# Side-chain changes in a minibinder against a UPF0250 protein

The target is UPF0250 protein SAMN05660964_00017, from Thiotrichales.

Target sequence: MERFGQQDELKLDFPCDFPIKVVGRADVEFHLRICEIVCRHDSVFDPEVRLQRRDSSAGKYHSLTVNLRAISKEQIDAVYQDLKACELVLWAL

Starting binder sequence: SEEERRERAELEALLKEFLRDQENYSGPMGFSPEEYAAPIHRLARELPLADIIEILRFMISVIRQ

Predicted starting complex, target first:
């Protein structure tokens, strides 16, 4: 988490779109929890336009791509911290 | 059984590929090898091998996207 951010302020021009990929089991609770987490850190988050889903071959897993409206490195780090703490999240990239 | 042996062999190959690919995907939010491996160990205690194979194939696809 912290590793990418130390010099990246010079490389990221905020506000910007920052894609985050989150993988978990195919469950409506997973989808709702990711939306809850993102909404804590992005007050204008609208999943209709900023959330895309991919399905595994048999449909048992989902990858949710969240296009975060990023306003700082601290915000991005906080989102990743909440994703890592969420028991329904298998991976966040 | 033979089905279990085939599935176990496929699982081993996919796991090796997944761990190799995650080393190369160390972008802004790269995970340590332990962070990538932990969910697989958890799932392996609870799910059939076919489900683990599906998630590994899927993750390799997600990483390469």

Every structure and outcome here comes from computational prediction, with nothing measured at the bench.

## Round 1: Met29Phe and Glu35Leu

In the starting binder, our first reference, loop residue Met29 touches the target's Tyr80, while Glu35 in helix 2 forms a salt bridge with the target's Lys84. Mutating them to phenylalanine and leucine leaves predicted affinity about level. The binder shifts, bringing Phe29 against target Leu12 and Leu35 against target Leu93. New hydrophobic contacts may offset the lost ones. Neither mutation is kept.

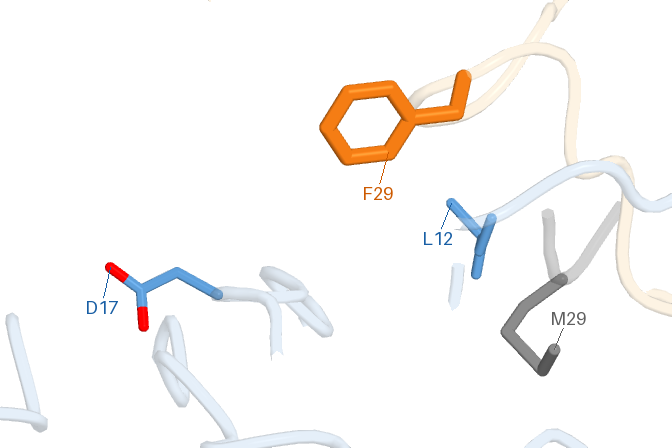
Met29Phe near target Leu12 and Asp17, with the old side chain gray, the new one orange and target residues blue. In every panel, a dashed line is a polar contact in that particular model; some don't hold up in repeat predictions, and the text doesn't count them.

## Round 2: Gly30Ala

Gly30Ala adds a methyl group to a binder loop residue with no lasting target contact. The modelled interaction is essentially unchanged. Although the binder repositions, Ala30 finds no steady partner either, and the reference stands.

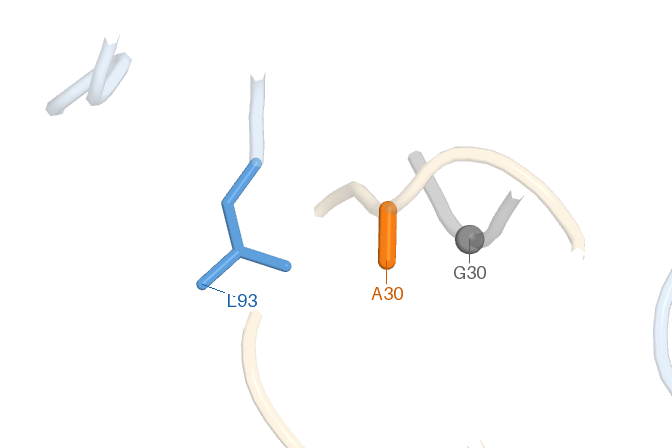
Gly30Ala with the target's Leu93.

## Round 3: Ile55Leu

Ile55, in the binder's helix 3, rests against target Tyr61 and Trp91. With leucine here, predicted affinity is much higher. Leu55 touches target Tyr61 and Leu90, and the binder resettles: its Val62 and Ile63 reach target Trp91, while its Tyr36 loses a backbone hydrogen bond to that residue. Leucine branches farther from the backbone than isoleucine, which may let the helix sit better on the target's strands. This becomes the reference.

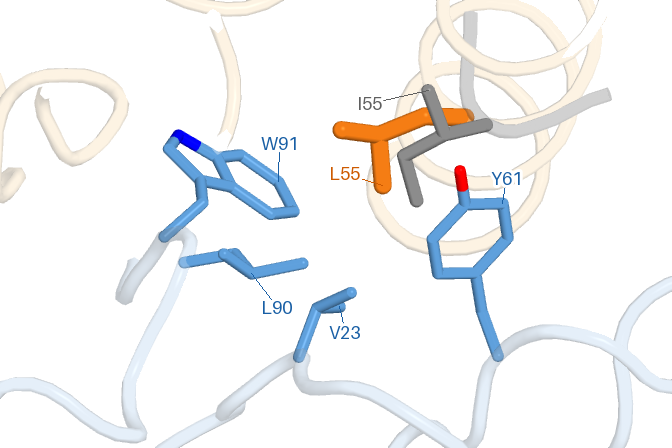
Ile55Leu among target Val23, Tyr61, Leu90 and Trp91.

## Round 4: Gly30Ala

The binder's Gly30, still without a stable contact, is changed to alanine alongside Leu55. The variant comes out roughly even in the prediction. Ala30 now meets target Tyr80, but binder Met29 leaves target Phe18, so the two changes may cancel. Glycine stays.

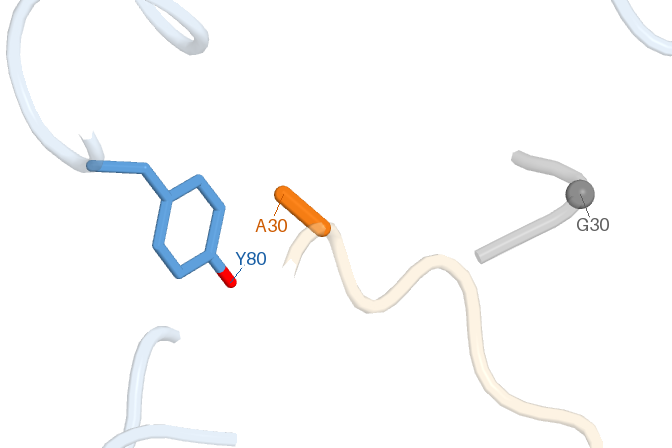
Gly30Ala beside the target's Tyr80.

## Round 5: Glu54Trp and Gln65Tyr

Glu54 in binder helix 3 hydrogen-bonds to the target's Ser56 and Ala58 backbone, and also touches its Lys60 and Tyr61. The binder's terminal Gln65 hydrogen-bonds to target Arg54. Replacing them with tryptophan and tyrosine gives a far poorer predicted binder, which is set aside. It cannot be placed reliably on the target. Bulky rings plausibly disrupt these polar contacts, though neither mutation can be blamed alone.

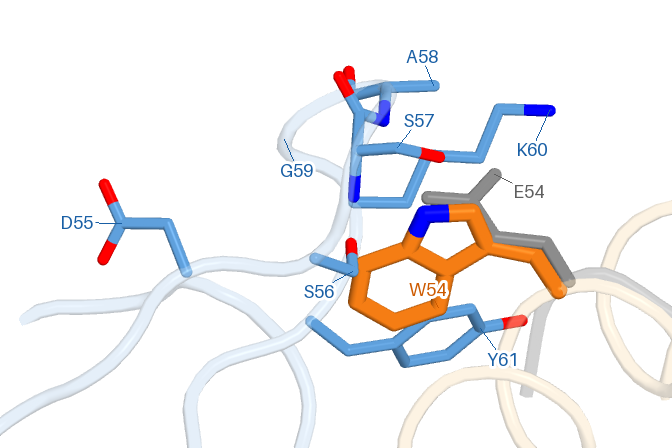
Glu54Trp overlaid on the reference pose, beside target residues Asp55 through Tyr61.

## Round 6: Glu54Asp and Leu55Asp

Aspartate replaces both binder Glu54, which holds the target loop around Ser56, and binder Leu55, which lies against target Tyr61 and Leu90. The modelled interaction gets much weaker, and the reference is retained. No dependable arrangement emerges. The shorter Asp54 may miss its hydrogen bonds, and Asp55 would put charge on a hydrophobic patch; either could be responsible.

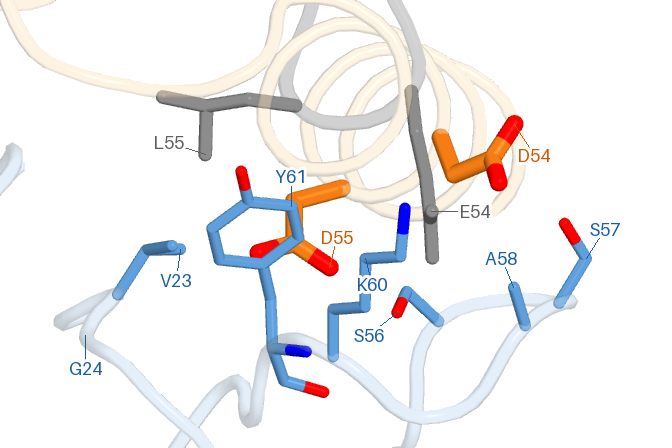
Glu54Asp and Leu55Asp overlaid on the reference pose, near target Val23, Ser56, Lys60 and Tyr61.

## Round 7: Phe18Leu and Tyr36Thr

Phe18 in binder helix 1 touches target Trp91, and Tyr36 in helix 2 currently touches target Tyr80. With leucine and threonine in their places, the design comes out ahead in the prediction. Leu18 retains the Trp91 contact, while Thr36 both leans on and hydrogen-bonds to that tryptophan. Binder Gln22 and Phe31 also gain contacts with target Leu93 and Leu90, respectively. Smaller side chains may fit around Trp91 more easily, but the credit belongs to the pair. Both enter the reference.

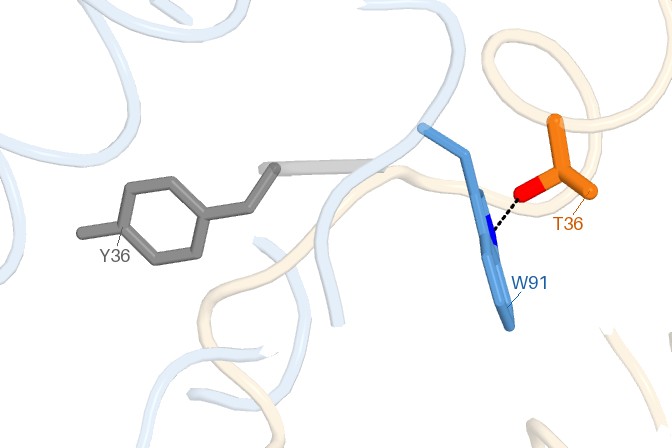
Tyr36Thr next to the target's Trp91.

## Round 8: Ser32Gly

Binder loop residue Ser32 has no regular partner on the target. Trimming it to glycine makes little difference to predicted affinity. Gly32 is equally unengaged, suggesting that the hydroxyl is dispensable. The reference keeps serine.

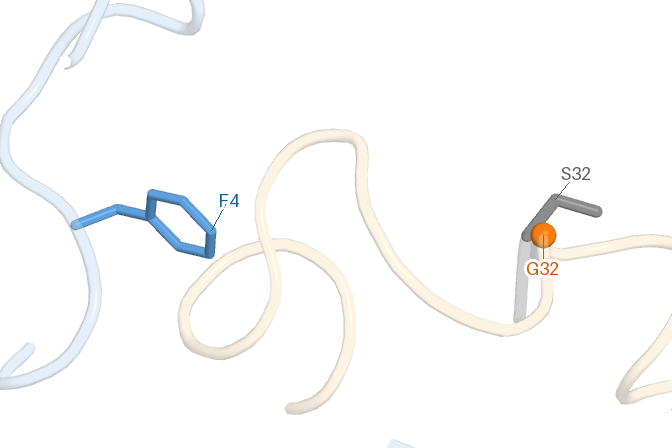
Ser32Gly with the target's Phe4.

## Round 9: Met29His

Histidine takes the place of binder Met29, which sits against target Tyr80. The result is neither a better nor a poorer predicted binder, and is not carried forward. His29 touches target Phe18, Ile76 and Tyr80 and hydrogen-bonds to Asp77. These extra contacts may only repay the cost of removing water from a polar ring.

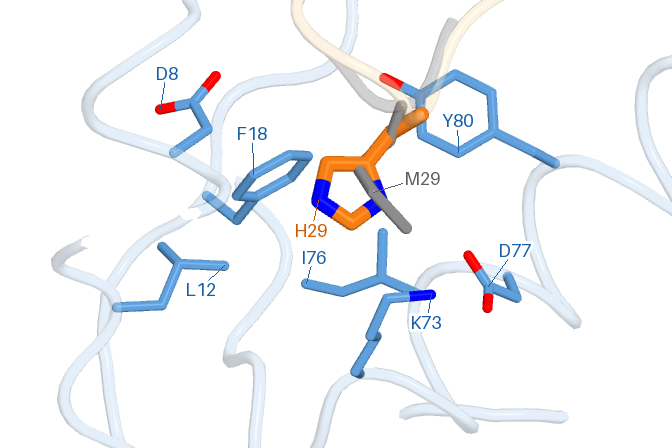
Met29His among target residues including Phe18, Ile76, Asp77 and Tyr80.

## Round 10: Phe58Ala

Phe58 in binder helix 3 nestles among target Val23, Arg54, Asp55, Ser56, Tyr61, His62 and Ser63. Cutting it back to alanine lowers predicted affinity. Ala58 maintains none of those contacts, and binder Glu54 loses hold of target Ser56. The ring probably both fills this site and steadies its neighbor, and it stays in the reference.

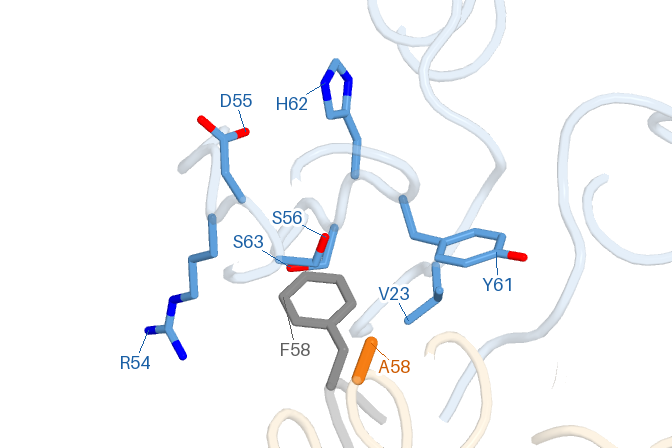
Phe58Ala with target residues including Val23, Arg54, Ser56 and Tyr61.

## Round 11: Ser32Val

The binder's Ser32, which makes no consistent target contact, now becomes valine. This variant falls behind in the prediction and is dropped. Val32 has no steady contact either, but the binder shifts, separating its Phe31 from target Lys84 and breaking the hydrogen bond from its Gln22 to target Trp91. Since glycine is tolerated, valine's branching may restrict the loop's shape.

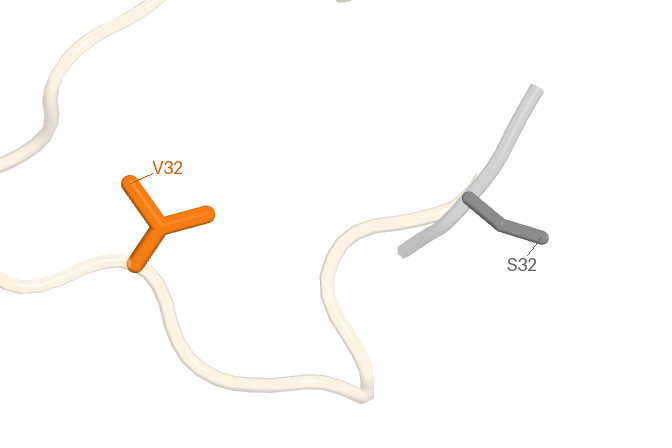
Ser32Val, with no target residue near enough to draw.

## Round 12: Phe58Ser

Serine replaces binder Phe58 in the site lined by target Val23, Arg54 and Tyr61. Predicted affinity is far lower, so the reference holds. Ser58 makes no lasting contact, and farther away binder Phe31 and Thr36 lose hydrogen bonds to target Ala92 and Trp91. Like alanine, serine leaves the site unfilled, and its polarity may add a further penalty.

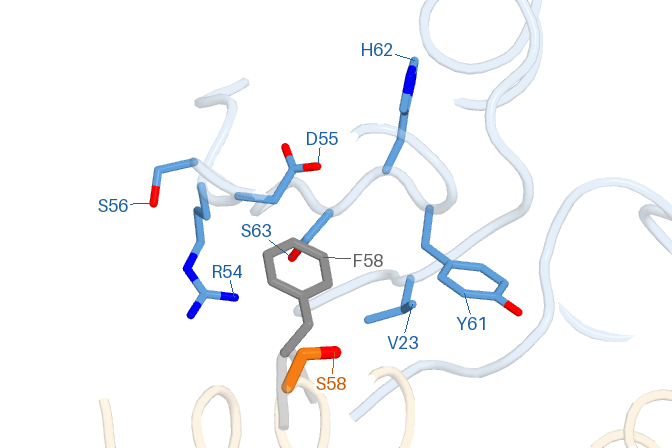
Phe58Ser with target residues including Val23, Arg54, Tyr61 and Ser63.

## Round 13: Phe58Arg

Phe58Arg exchanges the binder's ring, seated by target Val23 and Tyr61, for a long, positively charged side chain. The modelled interaction weakens sharply, and the mutation is discarded. There is no trustworthy complex to inspect, but arginine probably suits this partly hydrophobic site poorly, especially beside the target's own Arg54.

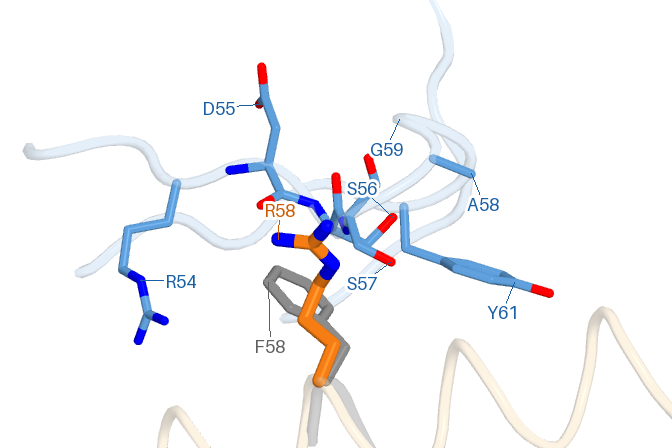
Phe58Arg overlaid on the reference pose, near target Arg54, Asp55, Ser56 and Tyr61.

## Round 14: Gly30Ala

With Leu18, Thr36 and Leu55 in place, binder Gly30 just grazes target Tyr80, Lys84 and Ala92. Changing it to alanine yields a much better predicted binder. Ala30 presses against Tyr80 and makes a backbone hydrogen bond to Lys84. Binder Glu54 gains hydrogen bonds to the backbone of target Gly59 and Lys60, although binder Phe31 loses its backbone bond to target Ala92.

The same mutation is neutral in rounds 2 and 4, so the round 7 pair may position the loop where a methyl group and a stiffer backbone become useful. Ala30 joins the reference.

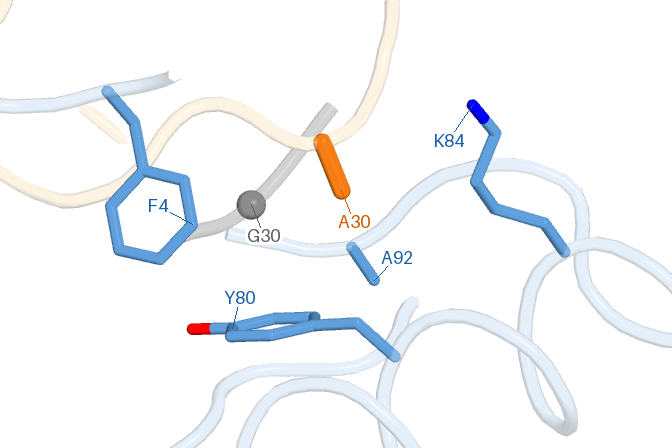
Gly30Ala among target Phe4, Tyr80, Lys84 and Ala92.

## Round 15: Phe58Tyr

Phe58Tyr adds a hydroxyl to the binder ring lying among target Val23, Arg54, Tyr61 and Ser63. The design comes out far behind in the prediction and is not kept. Tyr58 preserves the ring's contacts and adds hydrogen bonds to target Ser63 and the backbones of Arg54 and Ser63, while binder Glu54 loses its bonds to target Gly59 and Lys60. Burying the hydroxyl may be costly, but the contacts do not readily explain so large a drop.

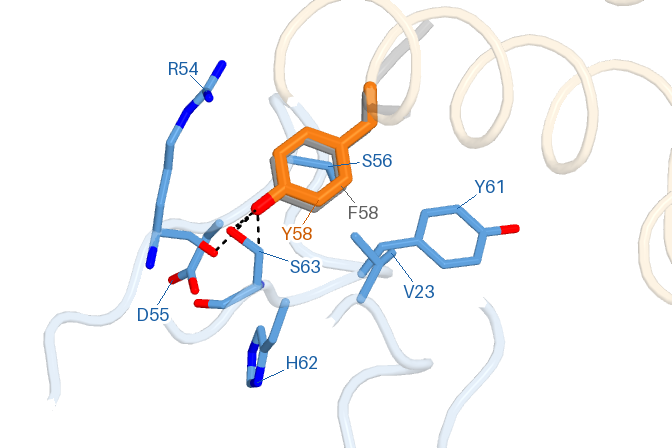
Phe58Tyr with target residues including Val23, Arg54, Tyr61 and Ser63.

## Round 16: Leu47Trp and Glu54Tyr

Binder loop residue Leu47 touches target Arg25, and binder Glu54 hydrogen-bonds along the target loop from Ser56 to Lys60. With tryptophan and tyrosine at these positions, predicted affinity is much lower, and the reference is unchanged. The variant's placement is too uncertain to assign contacts. Losing the carboxylate is a plausible cause, though the bulk of Trp47 could also contribute.

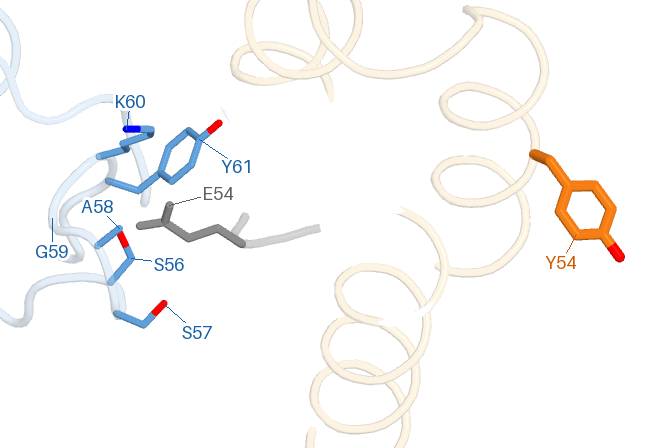
Glu54Tyr overlaid on the reference pose, beside target residues Ser56 through Tyr61.

## What this target wants from a binder

The best design overall comes from round 14. It carries Phe18Leu, Gly30Ala, Tyr36Thr and Ile55Leu, and is a far better predicted binder than the start.

Final binder sequence: SEEERRERAELEALLKELLRDQENYSGPMAFSPEETAAPIHRLARELPLADIIELLRFMISVIRQ

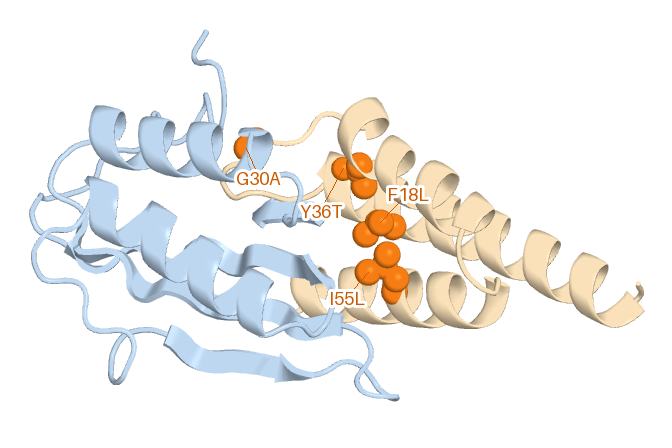
The final complex, with the target pale blue, the binder pale orange and side chains that differ from the start as orange spheres.

On binder helix 3, the predictions favor phenylalanine at 58, beside target Val23 and Tyr61, and leucine at 55, against target Tyr61 and Leu90. Glutamate at 54 appears suited to the target's Ser56 loop, although it is only ever mutated together with another residue. Around target Trp91, they favor the smaller binder pair Leu18 and Thr36. In that setting, they also favor alanine at 30, against target Tyr80 and Lys84.

The predictions argue against small, charged or hydroxyl-bearing residues at binder position 58, valine at 32, aspartates at 54 and 55 together, and bulky aromatics at 54 paired with 47 or 65. Extra hydrogen bonds alone do not ensure higher predicted affinity, and a mutation that is neutral in one design can matter once its surroundings change.